Client: What surface does this minibinder cover on its target, the bacterial ribonuclease P protein component?

Target: MIEALSGRRTFERLRAEGMRRGRGPLRLVSRPAPAHNPTQSARIGFSISRKVGNAVQRNRIRRRIRATLQDISRQTPSILPPGDYLFRVTSKIEHWSPSELRAIVSELLSPSAMSGAKP

Starting binder: PTEAEFVAFVERKVGPVDAEERRDIETFFRRYTRRHGNAALDELFVRFLEAMARKAAREGLFQED

The two are predicted to dock like this:
Amino acid sequence: MIEALSGRRTFERLRAEGMRRGRGPLRLVSRPAPAHNPTQSARIGFSISRKVGNAVQRNRIRRRIRATLQDISRQTPSILPPGDYLFRVTSKIEHWSPSELRAIVSELLSPSAMSGAKP
Amino acid sequence: PTEAEFVAFVERKVGPVDAEERRDIETFFRRYTRRHGNAALDELFVRFLEAMARKAAREGLFQED
Repeated sequence: MIEALSGRRTFERLRAEGMRRGRGPLRLVSRPAPAHNPTQSARIGFSISRKVGNAVQRNRIRRRIRATLQDISRQTPSILPPGDYLFRVTSKIEHWSPSELRAIVSELLSPSAMSGAKP
Repeated sequence: PTEAEFVAFVERKVGPVDAEERRDIETFFRRYTRRHGNAALDELFVRFLEAMARKAAREGLFQED
């Protein structure tokens, strides 16, 4: 289902080769799971700027995005297919309501964003 | 300081906490004070932030800057 993205090499490959989208301070880099390994989960990683706050404040943002992804995945599993996903947060977003966050995350995952998948 | 005083201290620093955050604070306080003894609130907070950073790394948080 949803797992934590782990491994420095995986992170670096995602950064180098991933498809990028963004809405203001929230950005997404993604790569689909390779066909020869089709049973992988969606692996979710985060890069949250120190400008956002201390470790508790950054963990809040991570947990909010993860919970939003879990909700979206339960309702529409096809929007979050297996693959690697890095959510980047470049500045404070705590003023976003839960509905605003969900809308933006859904937009970043939209089929149009996924249609140009790159290797 | 007591566990309740530490929870309140964290809330003054980061705002009201949810149930998961409260559990993290309480778990940290009990574990840390059992192993190292009690400490001043500001020292406890620094150590708590370190613990939360280690948890975040295990849960997919990467540093870029």

Consultant: It covers an arginine-rich helix, including Arg60, Arg62 and Arg63, the neighbouring strand around Phe46, and a patch around Leu5 and Phe11. All structures and outcomes here are computed, with no laboratory measurement behind them.

Client: The first round changes binder Glu21 to Asp and Gly60 to Asp. Glu21 forms salt bridges with target Arg60 and Arg63, while Gly60 hydrogen-bonds to target Phe46, backbone to backbone. What happens?

Consultant: The pair is predicted to destabilize the complex greatly, leaving no reliable binding pose. Asp21 may reach too little, or Asp60 may crowd the target's strand.

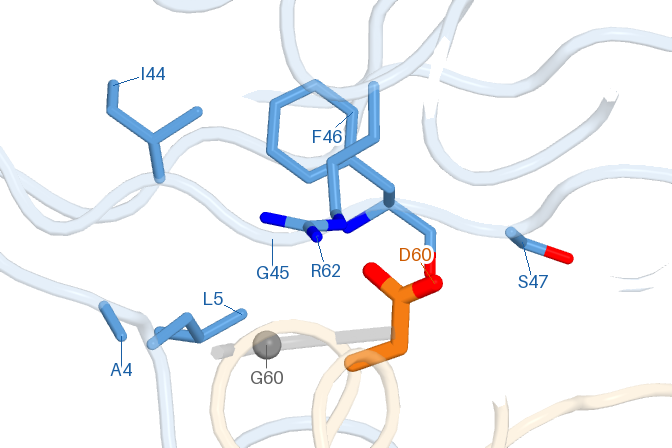
Gly60 to Asp, overlaid on the earlier pose, with the old residue gray, the new orange, and target residues including Phe46 and Arg62 blue. In every panel, a dashed line is a polar contact in that particular model; the text follows the consensus of the predictions, so the two can differ.

Client: What about Leu49 to Met with Phe62 to Ile? Leu49, in the binder's third helix, touches target Asn54 and Val56. Phe62, in its tail, rests against target Leu5, Ser6 and Phe11 and bonds to Phe46's backbone.

Consultant: They are predicted to destabilize the complex. The binder's placement becomes uncertain, so contacts cannot explain why.

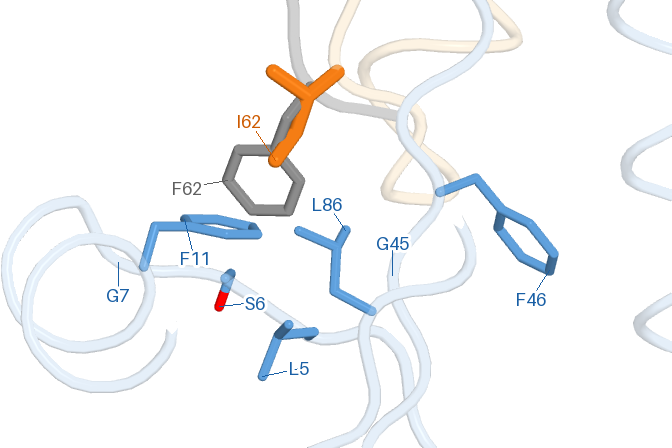
Phe62 to Ile, near target Leu5, Phe11 and Phe46.

Client: And Leu49 to Val, at that Asn54 and Val56 contact, with Ala56 to Gln? Binder Ala56 only grazes target Asn59 and Arg62.

Consultant: Strong destabilization is predicted, with no dependable pose. Valine suits helices poorly and glutamine adds bulk, so either could be responsible.

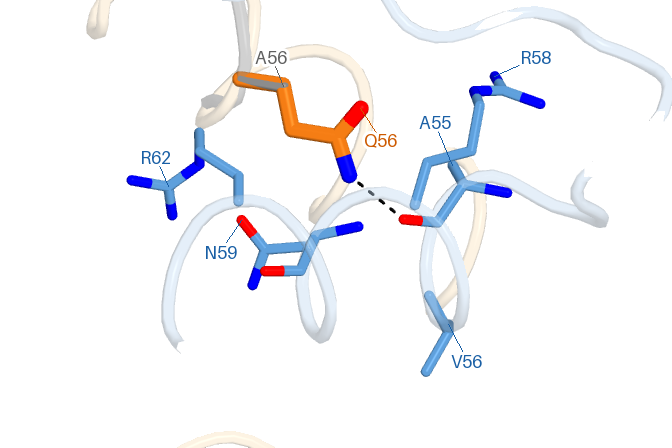
Ala56 to Gln, near target Asn59 and Arg62.

Client: Next come Glu21 to His and Leu49 to Asp, changing the same arginine partner and the same packing leucine.

Consultant: These are predicted to destabilize the complex severely. No clear pose emerges. Histidine lacks the negative charge, and aspartate may sit poorly beside the target's nonpolar Val56.

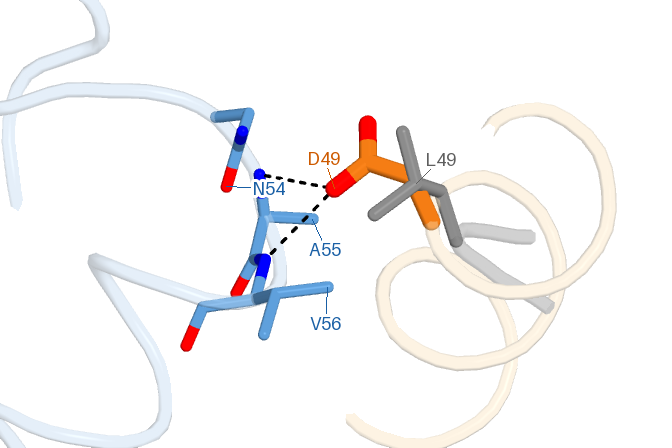
Leu49 to Asp, near target Asn54, Ala55 and Val56.

Client: What of Ala53 to Asp? This third-helix alanine just brushes target Ala55.

Consultant: It is predicted to stabilize the complex greatly and becomes the current lead. Asp53 forms a salt bridge with target Arg58, probably helping by giving that positive charge a partner from a nearly idle position.

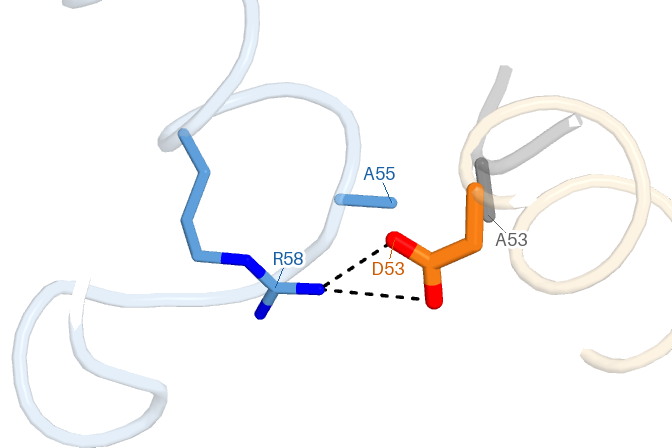
Ala53 to Asp, near target Ala55 and Arg58.

Client: On that lead, how does Phe62 to Pro fare, at the target's Leu5 and Phe11 patch and Phe46 backbone?

Consultant: The substitution is predicted to destabilize the complex. Proline keeps only the Phe11 contact. Both backbone bonds to Phe46 disappear, as do binder Leu61's packing against it and binder Glu59's salt bridge to target Arg62. Proline has no amide hydrogen to donate, which plausibly unzips the tail.

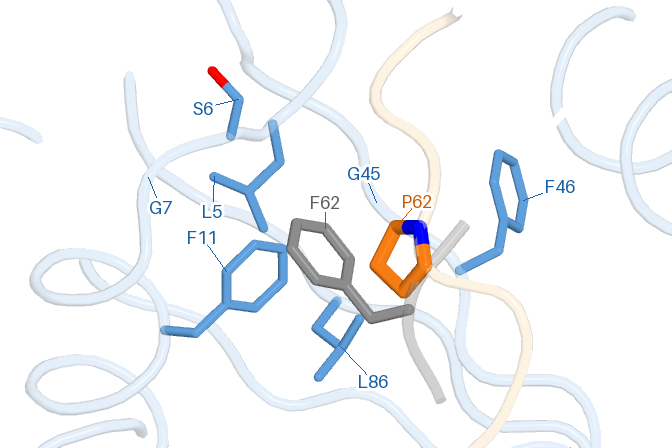
Phe62 to Pro, near target Leu5, Phe11 and Phe46.

Client: And Leu49 to Gln with Ala56 to Gly? Leu49 now touches target Asn54 and Ala55, while Ala56 skims target Arg62.

Consultant: Together they are predicted to stabilize the complex, so both join Asp53 in the current lead. Gln49 lies against Ala55, and Gly56 grazes target Asn59. Binder Val14 gains contact with target Gln57, and binder Met52 a backbone hydrogen bond to Asn59. The helix may settle better, though neither substitution can be credited alone.

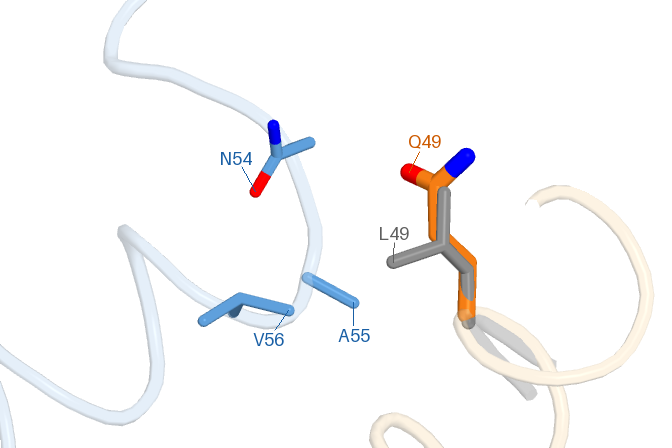
Leu49 to Gln, near target Asn54, Ala55 and Val56.

Client: Glu21 to Asp and Gly60 to Asp recur on this lead, where the originals still hold target Arg60, Arg63 and Phe46. What is the result?

Consultant: Again they are predicted to destabilize the complex sharply, without a credible pose. The intervening gains apparently cannot compensate.

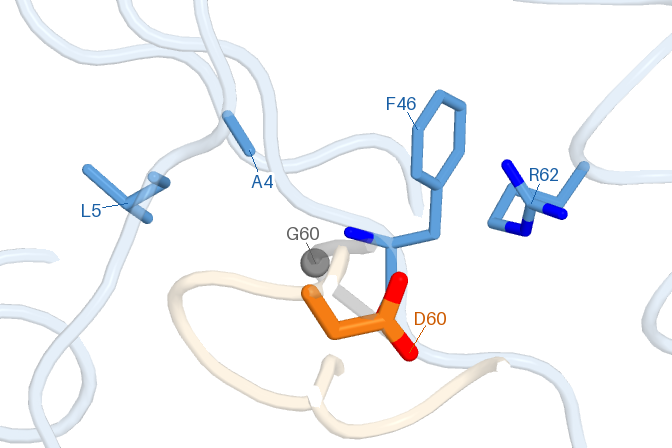
Gly60 to Asp, overlaid on the earlier pose near target Phe46 and Arg62.

Client: How about Gly56 to Gln, beside target Asn59, with Glu64 to Tyr? Binder Glu64 hydrogen-bonds to target Ser47 and pairs with Arg88.

Consultant: The prediction is a large destabilization. Gln56 hydrogen-bonds to Asn59, but Met52's bond there goes. Tyr64 merely leans on Ser47. Losing the salt bridge may matter, as may bulk at binder position 56, where glutamine has now accompanied large losses twice.

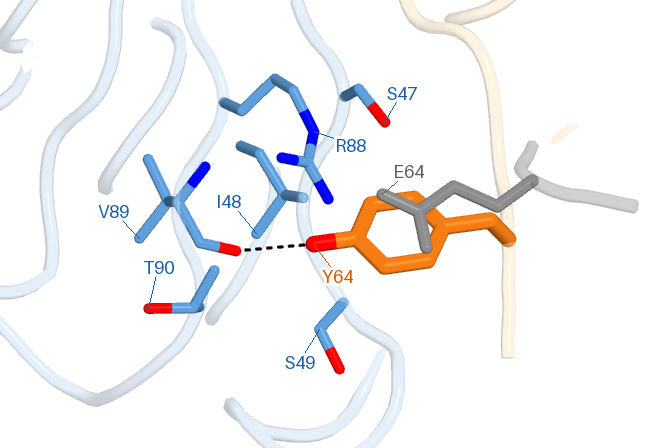
Glu64 to Tyr, near target Ser47 and Arg88.

Client: What does Phe62 to Ile do alone, replacing the ring against target Leu5, Ser6 and Phe11?

Consultant: It is predicted to destabilize the complex. Isoleucine retains Phe11 and the Phe46 backbone bond, but trades Leu5 and Ser6 for target Ser47 and Leu86. The flat ring probably fills this patch better.

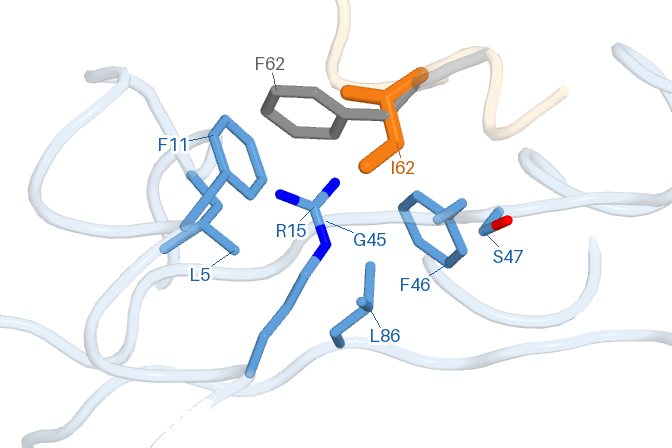
Phe62 to Ile, near target Phe11, Ser47 and Leu86.

Client: And Leu61 to Tyr? This tail leucine nestles against target Phe46 and Ile48.

Consultant: Destabilization is predicted. Tyrosine keeps that packing and adds hydrogen bonds to target Arg58 and Ile48's backbone, while bonds elsewhere to target Asn59 and Arg8 vanish. The contacts offer no clear explanation.

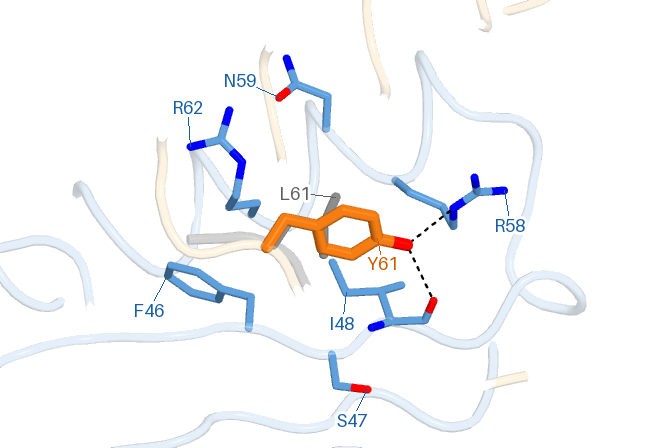
Leu61 to Tyr, near target Phe46, Ile48 and Arg58.

Client: Next are Phe48 to Ile and Met52 to His. Phe48 touches target Val56, and Met52 touches target Ala55 and Asn59.

Consultant: This round is predicted to destabilize the complex heavily, and the pose becomes unreliable. Nonpolar packing between the helices probably suffers, through either substitution or both.

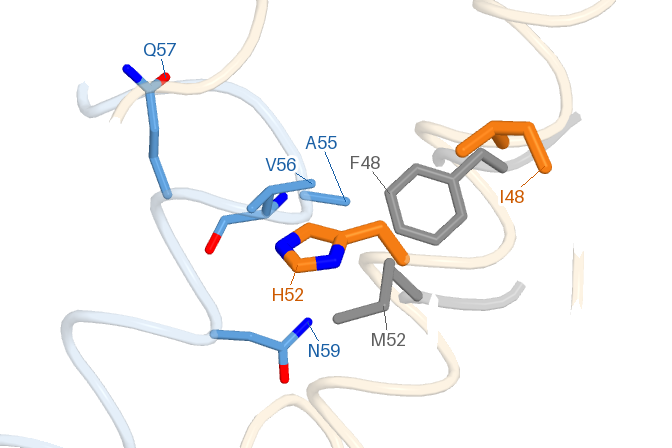
Phe48 to Ile and Met52 to His, overlaid on the earlier pose near target Ala55, Val56 and Asn59.

Client: What about Glu21 to Leu alone, where the binder's second helix pairs with target Arg60 and Arg63?

Consultant: That is predicted to destabilize the complex greatly, with no trustworthy placement. Leucine cannot form salt bridges, which suggests that these anchor the binder.

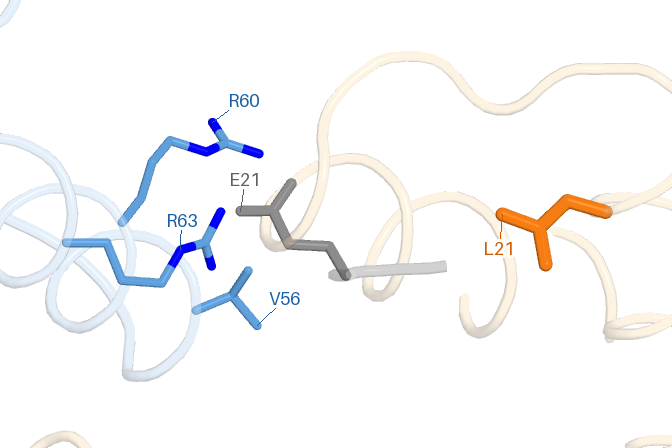
Glu21 to Leu, overlaid on the earlier pose near target Arg60 and Arg63.

Client: And Pro16 to Ala with Asp65 to Arg? Pro16's backbone bonds to target Arg60. Asp65 pairs with target Arg8 but lies near the like-charged Glu12.

Consultant: Predicted stability is essentially unchanged, and the current lead stays. Ala16 keeps the backbone bond, and Arg65 makes no lasting contact. Losing an attraction and a repulsion may cancel out.

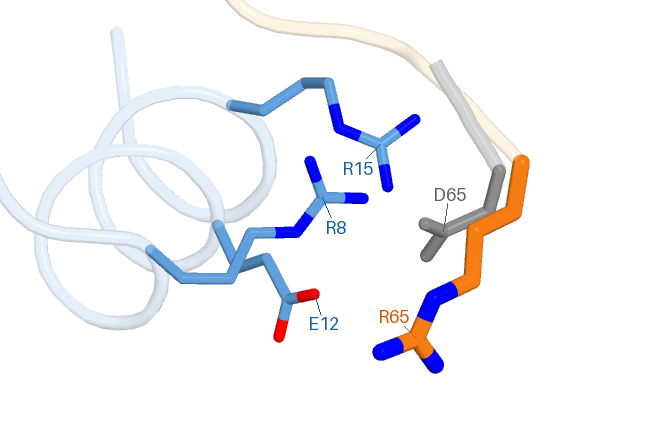
Asp65 to Arg, near target Arg8, Glu12 and Arg15.

Client: How do Pro16 to Asn and Met52 to Ser fare, given the first's bond to target Arg60 and the second's contacts with Ala55 and Asn59?

Consultant: They are predicted to destabilize the complex. Both backbone bonds survive and Ser52 touches target Ala55 and Val56, but binder Asp18 loses its salt bridge to target Arg63. A shifted loop or serine's smaller surface could be responsible.

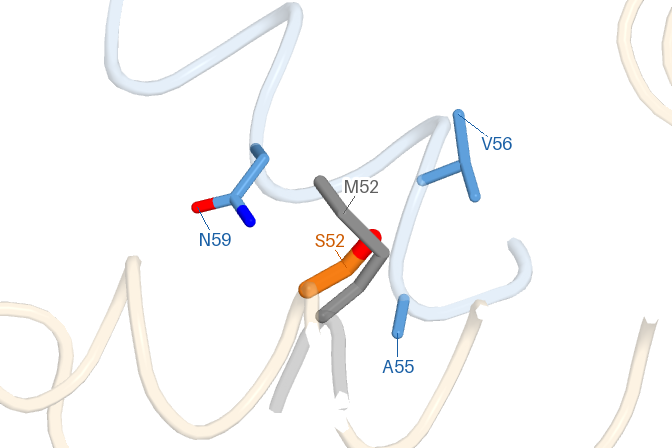
Met52 to Ser, near target Ala55, Val56 and Asn59.

Client: What of Phe45 to Trp with Leu61 to Glu? Phe45 hardly reaches target Asn54, and Leu61 sits against target Phe46 and Ile48.

Consultant: The pair is predicted to stabilize the complex and enters the current lead. Trp45 covers target Asn54 and Val56, while Glu61 exchanges its packing for salt bridges with target Arg58 and Arg62. The larger ring, the complementary charge or both may help.

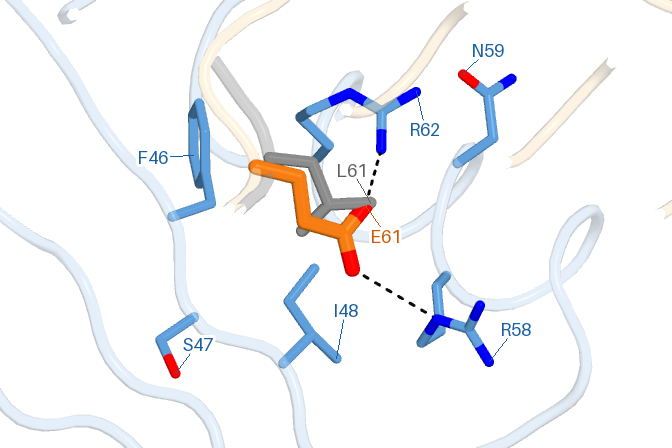
Leu61 to Glu, near target Phe46, Arg58 and Arg62.

Client: Which design is best overall?

Consultant: The one carrying Trp45, Gln49, Asp53, Gly56 and Glu61, whose complex is predicted to be far more stable than the starting one.

Its sequence: PTEAEFVAFVERKVGPVDAEERRDIETFFRRYTRRHGNAALDELWVRFQEAMDRKGAREGEFQED

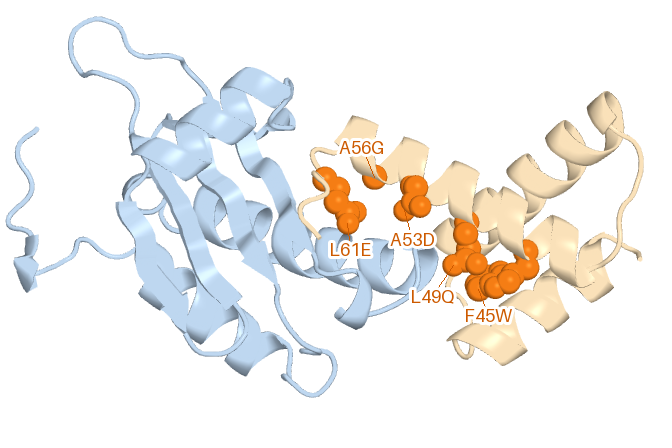
The final complex, with the target pale blue, the binder pale orange, and side chains that differ from the start as orange spheres.

Client: So what does this target want from a binder?

Consultant: The predictions favor acidic side chains facing its arginines, most clearly binder Glu21 and Asp53, with Asp18, Glu20, Glu59, Glu61 and Glu64 also forming salt bridges. They favor large nonpolar residues at binder positions 45, 48 and 52 around target Ala55 and Val56, and a small one at binder position 56, though that evidence comes from paired substitutions. In the tail, they favor Gly60 and an aromatic Phe62 pairing with target Phe46's backbone. They argue against removing the binder's charge at 21, placing proline or isoleucine at 62, or putting tyrosine at 61, despite its extra hydrogen bonds.